Interviewer: The target is a bacterial ferrous iron transporter FeoA-like domain-containing protein: MSRLATGEHATILSFGGGRAVQNRLASLGFTPGVHVDMAQNYGFGPLIVTVRGTRVALGRGEAAQIMVRPRAE

The starting antibody Fv, numbered sequentially along each chain, is: VH: QVQLVQSGAEVKKPGASVKVSCKASGYTIAQFLIHWVRQAPGQGLEWMGRIAPLFDRTKYAPRLQDRVTMTRDTSTSTVYMELSSLRSEDTAVYYCARNDAPPSIAYWGQGTTVTVSS VL: DVVMTQSPLSLPVTLGQPASISCKSSQSLLDDEGDNYLHWFQQRPGQSPRRLIYKGSNRDSGVPDRFSGSGSGTDFTLKISRVEAEDVGVYYCMQSVQGTKTFGQGTRLEIK

Predicted complex (target, then binder):
Amino acid sequence: MSRLATGEHATILSFGGGRAVQNRLASLGFTPGVHVDMAQNYGFGPLIVTVRGTRVALGRGEAAQIMVRPRAE
Amino acid sequence: QVQLVQSGAEVKKPGASVKVSCKASGYTIAQFLIHWVRQAPGQGLEWMGRIAPLFDRTKYAPRLQDRVTMTRDTSTSTVYMELSSLRSEDTAVYYCARNDAPPSIAYWGQGTTVTVSS
Amino acid sequence: DVVMTQSPLSLPVTLGQPASISCKSSQSLLDDEGDNYLHWFQQRPGQSPRRLIYKGSNRDSGVPDRFSGSGSGTDFTLKISRVEAEDVGVYYCMQSVQGTKTFGQGTRLEIK
């Protein structure tokens, strides 16, 4: 996820972290098969992602644990 | 305001390479995808590929993938498109263009004419 | 690759009259969120292309409201309600539903 440019869309595939990371991200709306839109990625600092219609701020470490497949650009 | 300014016109012989630059201003180049699109004289638009400058992540049109290379220099806010093994059919105007947050190409450079003649 | 087919390829129109341009794709451009990844561009003589419409029907900023996009899936239409002299140029549809982008052949609009 942290490697999506601003304006890219993707589908969540899996998580790179352990069960605790997966449970935390799922509680924020990040589950396999869900669409995400990169709303802001400056290459540094937190990312802003739209998931399930809601903007969520993610740390770059968290975002790096979310594996995605880019879709539309 | 967003601007994409391209390098000047080039004349090349068949078999040579050309490298066109695209300098971005009005935004941080790393944020958005940069596409390259060409247009042969009297013809339509052909998408060549794009680069995500932050990650040096590229996608090329299958027809061109063996001859095209896209690179960036984030310190100068510049992306480059290099096309090798030039043929006369590569004579075209070459555009760089930036994506927007609404998907799709939105902002276009002025174009760079590349003429390939023997 | 997704093939994009425009018709007509040449469109002479009388000033003040409507114009309609068709774009058909070989595959659906509709994503599973209900968005059509089909976009329209205008290229005036001697100029770079300009985006008019994104995602099937959304006018870009600064585009006159006489331009409208419609359609879904595989069949799309660009309409100009009253053609003006400044509308002369070539119009392209483009799909962005996949990683590779493809344009239609273009429709050349002229004032007759």

Designer: Every structure and binding effect here is inferred by computation, not measured.

Interviewer: With H: and L: marking the antibody's heavy and light chains, and target residues unprefixed, in which direction does H:L33I/H:R57I/L:Y37T push binding?

Designer: Downward, by prediction. In the parent, the best design so far, H:L33 rests against E8 and E73, and H:R57 forms a salt bridge with E8 and a hydrogen bond to the R3 backbone. L:Y37 hydrogen-bonds to H9 and touches A72. Isoleucine cannot replace arginine's polar bonds, but the mutant has no reliable pose, and no single swap can be blamed.

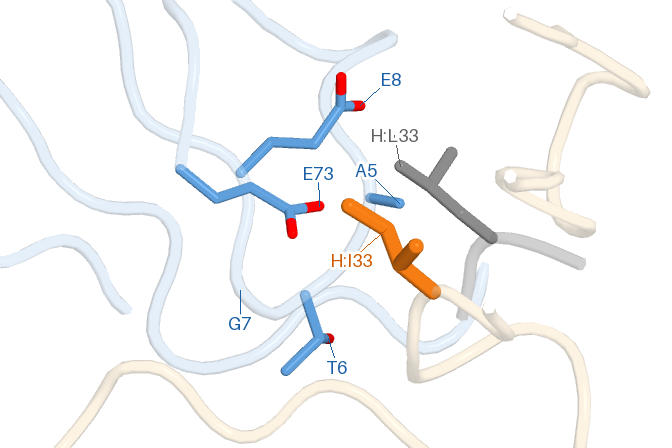
H:L33I is shown near A5, E8 and E73, with the old side chain gray, the new one orange and target residues blue. Each close-up shows one of several predicted models, with close polar atoms joined by dashes; the discussion ignores those that don't recur across predictions.

Interviewer: Is it fair to say that H:L54R outperforms the parent?

Designer: No, it is predicted to underperform. H:L54 lies against G43 in a target loop. Arginine's placement is uncertain, but a long, charged side chain may fit that spot poorly.

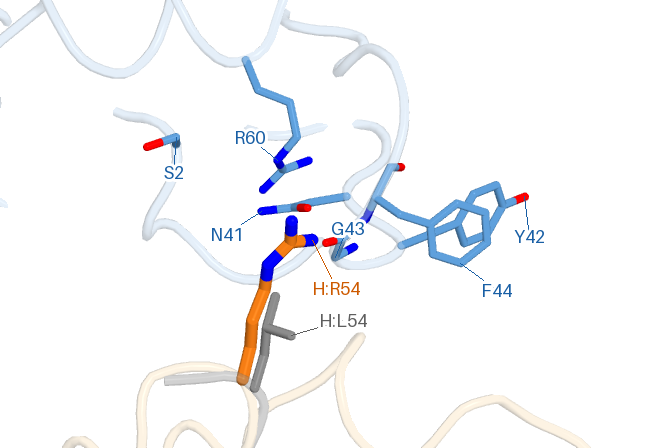
H:L54R is overlaid on the parent's pose near Y42, G43, F44 and R60.

Interviewer: Suppose I introduce H:N99D. What happens to binding?

Designer: Predicted binding decreases. H:N99, in CDR-H3, only grazes E73. The mutant's pose is unresolved, though an acid beside that glutamate would plausibly be repelled.

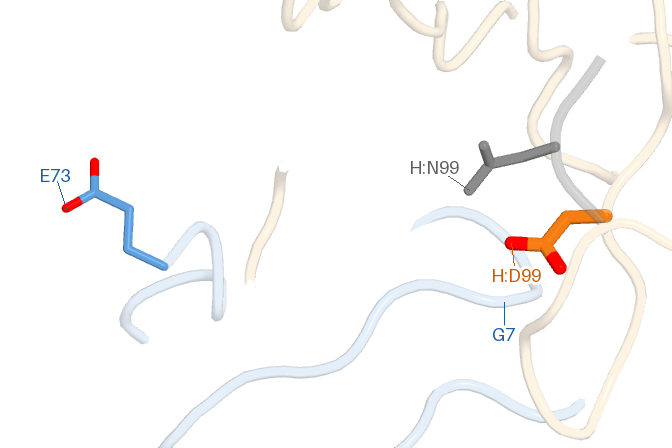
H:N99D is shown with G7 and E73.

Interviewer: How does H:N99R compare with the parent in affinity?

Designer: It matches the parent closely in the predictions. Arginine turns the glancing contact into packing against E73 and a hydrogen bond to its backbone, while L:E33 gains a hydrogen bond to H35. The added contacts bring no clear benefit, so the swap is not kept.

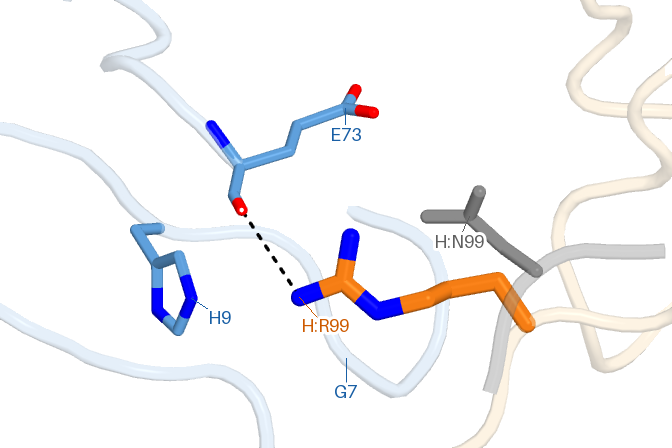
H:N99R is shown with G7, H9 and E73.

Interviewer: If L:Y37I were made, would binding suffer?

Designer: Yes, it is expected to. The CDR-L1 tyrosine lies against H9 and A72 and hydrogen-bonds to H9. Isoleucine cannot be placed reliably, but it lacks both ring and hydroxyl and probably cannot reach as far.

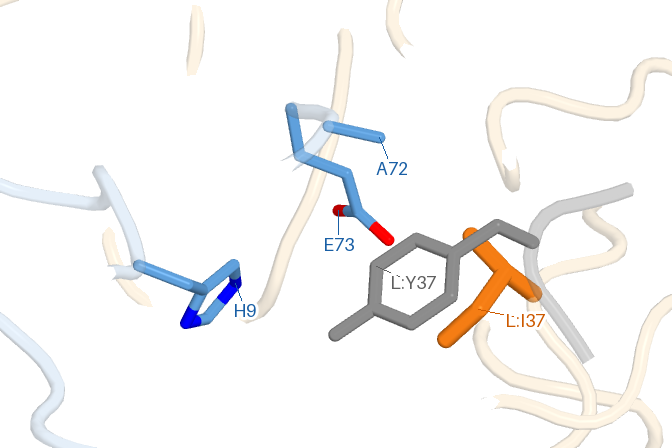
L:Y37I is shown with H9, A72 and E73.

Interviewer: Is H:Q31E harmful or helpful to the complex?

Designer: Neither; it is modelled as roughly neutral. Glutamate keeps glutamine's backbone-to-backbone hydrogen bond with T6 and its contact with Y42, adding packing and another hydrogen bond to T6. The cost of partly burying a charge may offset that, and the parent stays.

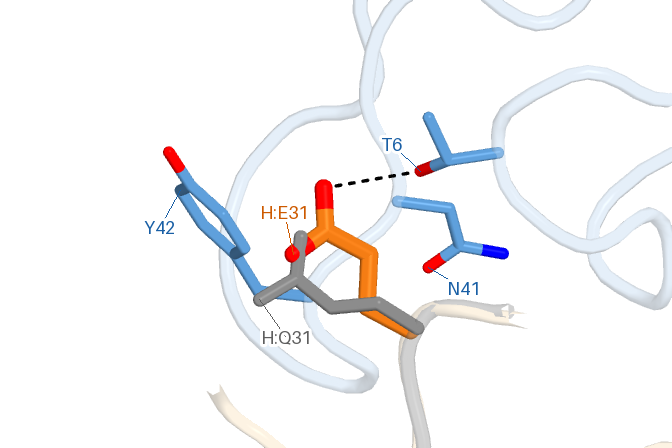
H:Q31E is shown with T6, N41 and Y42.

Interviewer: Which way does L:Y37K push binding?

Designer: Downward, as computed, and no dependable pose emerges. Lysine is long and can donate hydrogen bonds, but offers no flat ring to H9 and A72. Since isoleucine also loses ground, tyrosine's shape may be what matters.

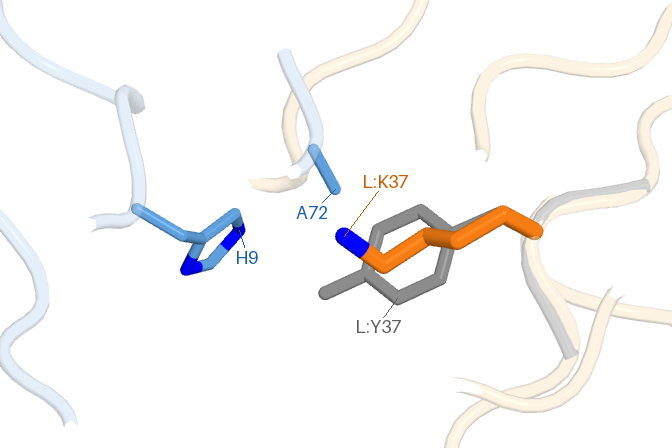
L:Y37K is overlaid on the parent's pose beside H9 and A72.

Interviewer: Does H:F32R/H:R57G/L:D32T outperform the parent?

Designer: No, it is predicted to underperform. The swaps replace the ring against T6, the arginine that holds E8 and the R3 backbone, and the aspartate hydrogen-bonded to H35. The new arrangement is uncertain. Both triple mutants so far remove H:R57, which suggests it matters without isolating it.

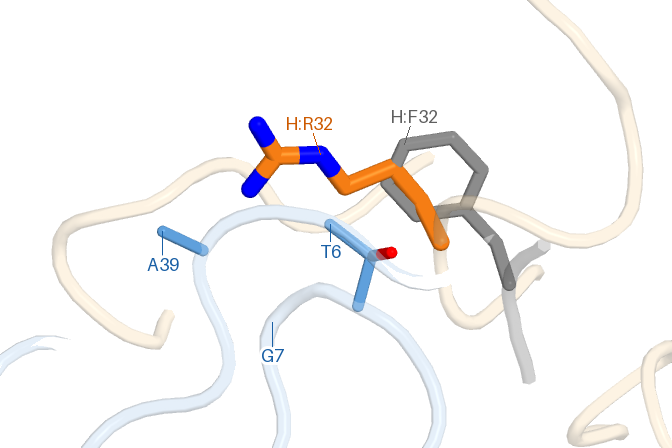
H:F32R is shown with T6, G7 and A39.

Interviewer: What happens if I introduce L:D31E?

Designer: Computed binding decreases. L:D31 only brushes R71, and glutamate keeps the charge while adding a methylene. With no trustworthy pose for the mutant, the contacts do not explain the loss.

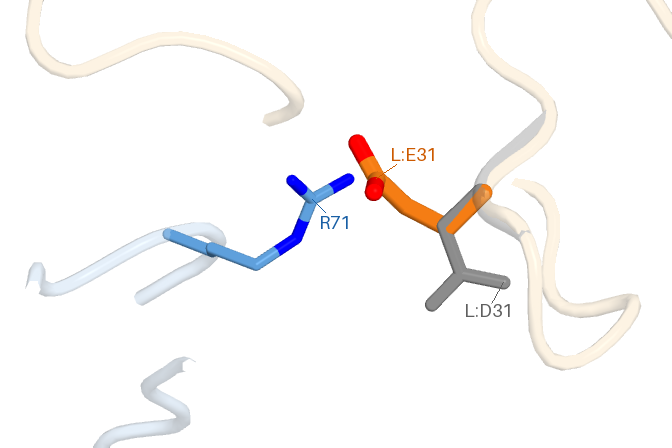
L:D31E is overlaid on the parent's pose beside R71.

Interviewer: How does H:Q31K compare with the parent?

Designer: Its predicted affinity falls short, and its pose is unclear. Glutamine sits against Y42 and bonds to T6 through the backbone. Lysine has the same backbone and glutamate is tolerated, so the positive charge or extra length is the likelier problem.

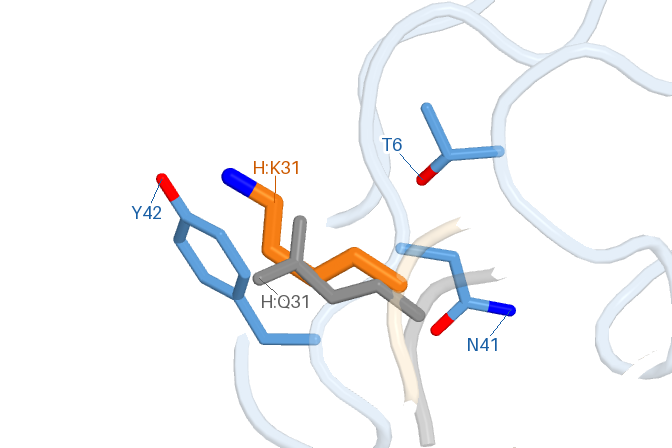
H:Q31K is shown with T6, N41 and Y42.

Interviewer: Would binding suffer with L:E33R?

Designer: No, it is predicted to improve. Glutamate merely rests against H35. Arginine keeps that contact, packs against and hydrogen-bonds to H9, and forms a salt bridge with D37. A long, positive side chain seems to suit these strands, with their histidine rings and nearby acid. H:Q31 also gains a hydrogen bond to T6, and this mutant becomes the parent.

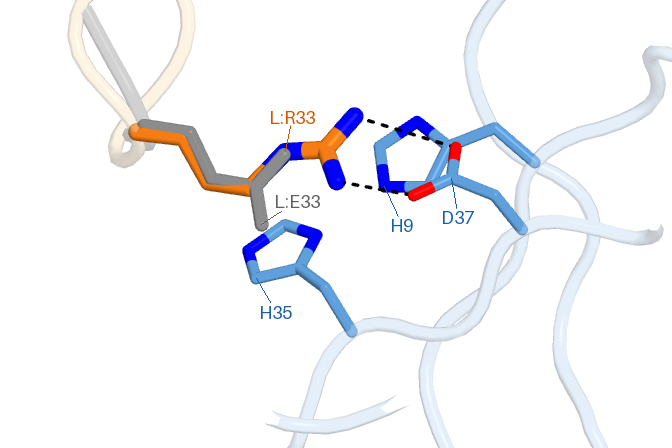
L:E33R is shown with H9, H35 and D37.

Interviewer: Is H:I29F/H:Q31E/H:A101N harmful or helpful?

Designer: Helpful, by prediction, and all three swaps carry forward. H:A101 hardly reaches G7, whereas asparagine settles against both T6 and G7. H:E31 makes the same contacts with T6 and Y42 as the parent's glutamine, and neither H:I29 nor H:F29 steadily touches the target. Elsewhere, H:S104 gains a hydrogen bond to the E73 backbone. A closer CDR-H3 fit is a plausible reason, but no swap can take the credit alone.

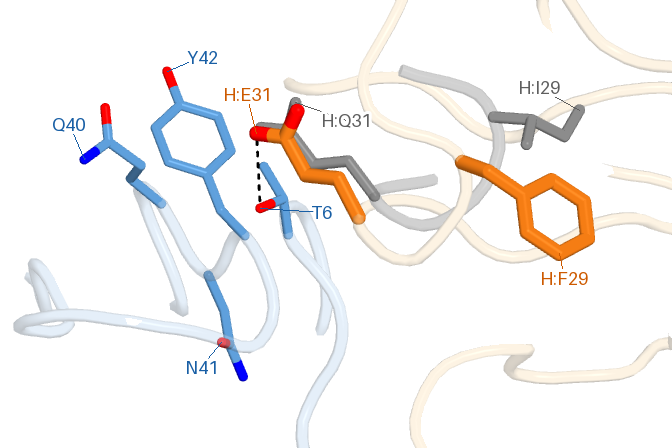
H:Q31E and H:I29F are shown with T6, Q40, N41 and Y42.

Interviewer: In which direction does H:F55D move binding?

Designer: Upward, in the predictions. In the current parent, this CDR-H2 phenylalanine leans only on R3. Aspartate preserves that contact and adds a salt bridge, and H:L54 now touches R3 too. The target's arginine appears to prefer an opposite charge to an aromatic ring. This is the new parent.

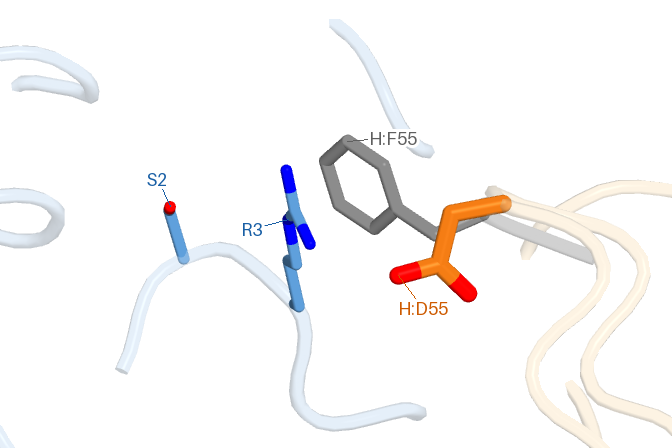
H:F55D is shown with S2 and R3.

Interviewer: Is it accurate to say that H:A30L/L:R33E/L:V97I outperforms the parent?

Designer: No, it is computed to underperform. Returning to L:E33 gives up that residue's H9 contacts and replaces the D37 salt bridge with neighbouring negative charges, although it hydrogen-bonds to H35 and L:Y37 regains its bond to H9. H:L30 rests on G43, where alanine only skimmed the loop, and L:I97, like valine, hardly meets the target. The charge reversal is the likeliest cause, since the opposite swap helps on its own.

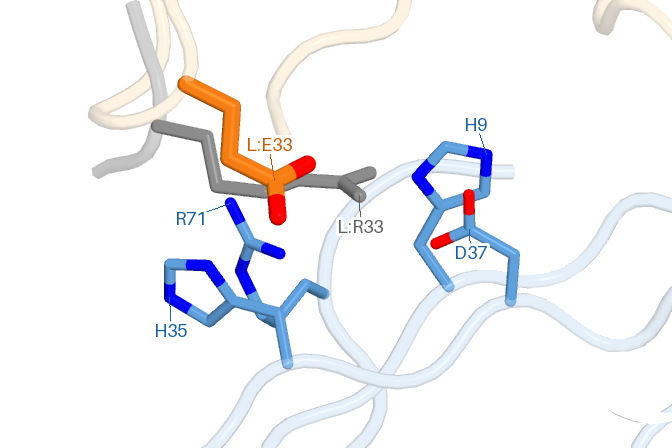
L:R33E is shown with H9, H35, D37 and R71.

Interviewer: Say I introduce H:L54M. What happens?

Designer: Predicted binding stays put. Methionine keeps leucine's contacts with R3 and G43 and also reaches N41. Given the earlier loss with arginine, the position seems to favor a nonpolar side chain, with some freedom of shape. Leucine stays.

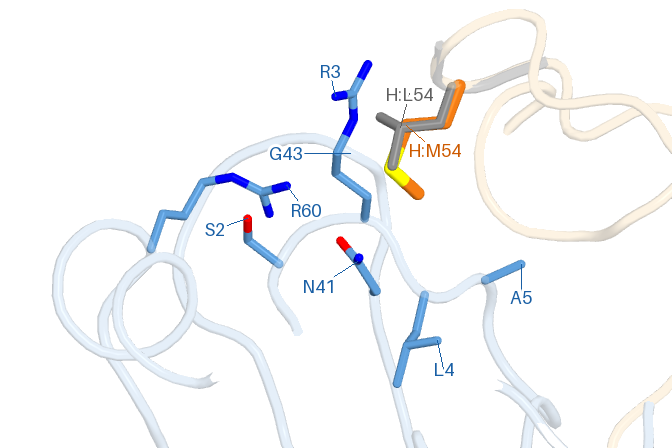
H:L54M is shown with R3, N41 and G43.

Interviewer: How does H:P103E compare with the parent in affinity?

Designer: It is predicted to fall short. Proline lies against E73, while glutamate touches G7 instead. Packing is also lost between H:L33 and E73, H:L54 and G43, and H:D55 and R3. A new L:R33 hydrogen bond to H35 and L:Y37 contact with H9 do not compensate. Repulsion from E73, or a looser loop without proline, could explain these shifts.

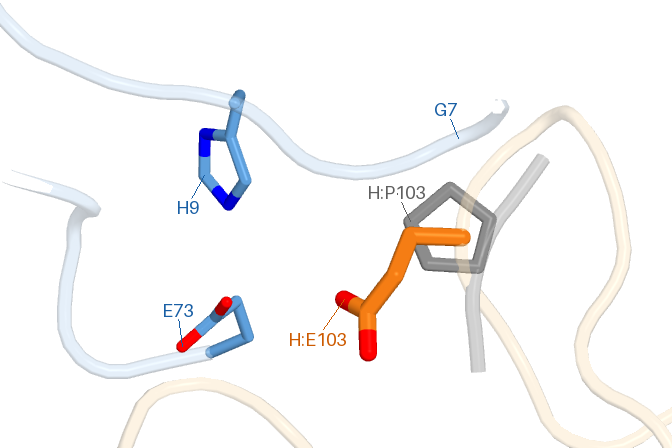
H:P103E is shown with G7, H9 and E73.

Interviewer: Which design is best overall?

Designer: The one carrying H:I29F/H:Q31E/H:F55D/H:A101N/L:E33R. It is predicted to bind far better than the start, with a confidently modelled interface. Its sequence is: VH: QVQLVQSGAEVKKPGASVKVSCKASGYTFAEFLIHWVRQAPGQGLEWMGRIAPLDDRTKYAPRLQDRVTMTRDTSTSTVYMELSSLRSEDTAVYYCARNDNPPSIAYWGQGTTVTVSS VL: DVVMTQSPLSLPVTLGQPASISCKSSQSLLDDRGDNYLHWFQQRPGQSPRRLIYKGSNRDSGVPDRFSGSGSGTDFTLKISRVEAEDVGVYYCMQSVQGTKTFGQGTRLEIK

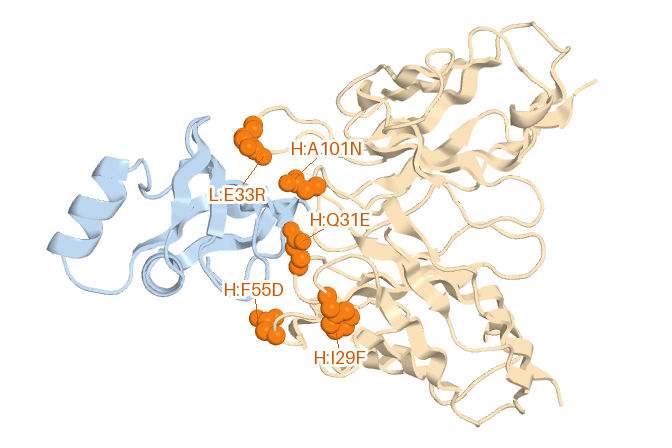
The whole final complex is shown with the target pale blue, the binder pale orange and the side chains that differ from the start as orange spheres.

Interviewer: What does this target want from a binder?

Designer: The predictions favor charges matched site by site. The clearest cases are arginine at L:33, reaching D37 beside H9 and H35, and aspartate at H:55, facing R3. H:R57 pairs with E8, and H:R50 and L:K101 with E73, though none of those three is tested alone.

Around those pairs, they favor tyrosine at L:37 against A72, leucine or methionine at H:54 against G43, proline at H:103 against E73, and glutamine or glutamate at H:31 beside T6 and Y42. The best model also has H:F32 and H:N101 against T6, H:L33 against A5, E8 and E73, and L:D32 hydrogen-bonded to H35.

They disfavor acids near E73 at H:99 or H:103, an acid facing D37 at L:33, lysine at H:31, arginine at H:54, lengthening L:D31 to glutamate, and trading the L:Y37 ring for isoleucine or lysine. Extra contacts alone do not assure better predicted binding; the single swaps that help each give a charged target residue an oppositely charged partner.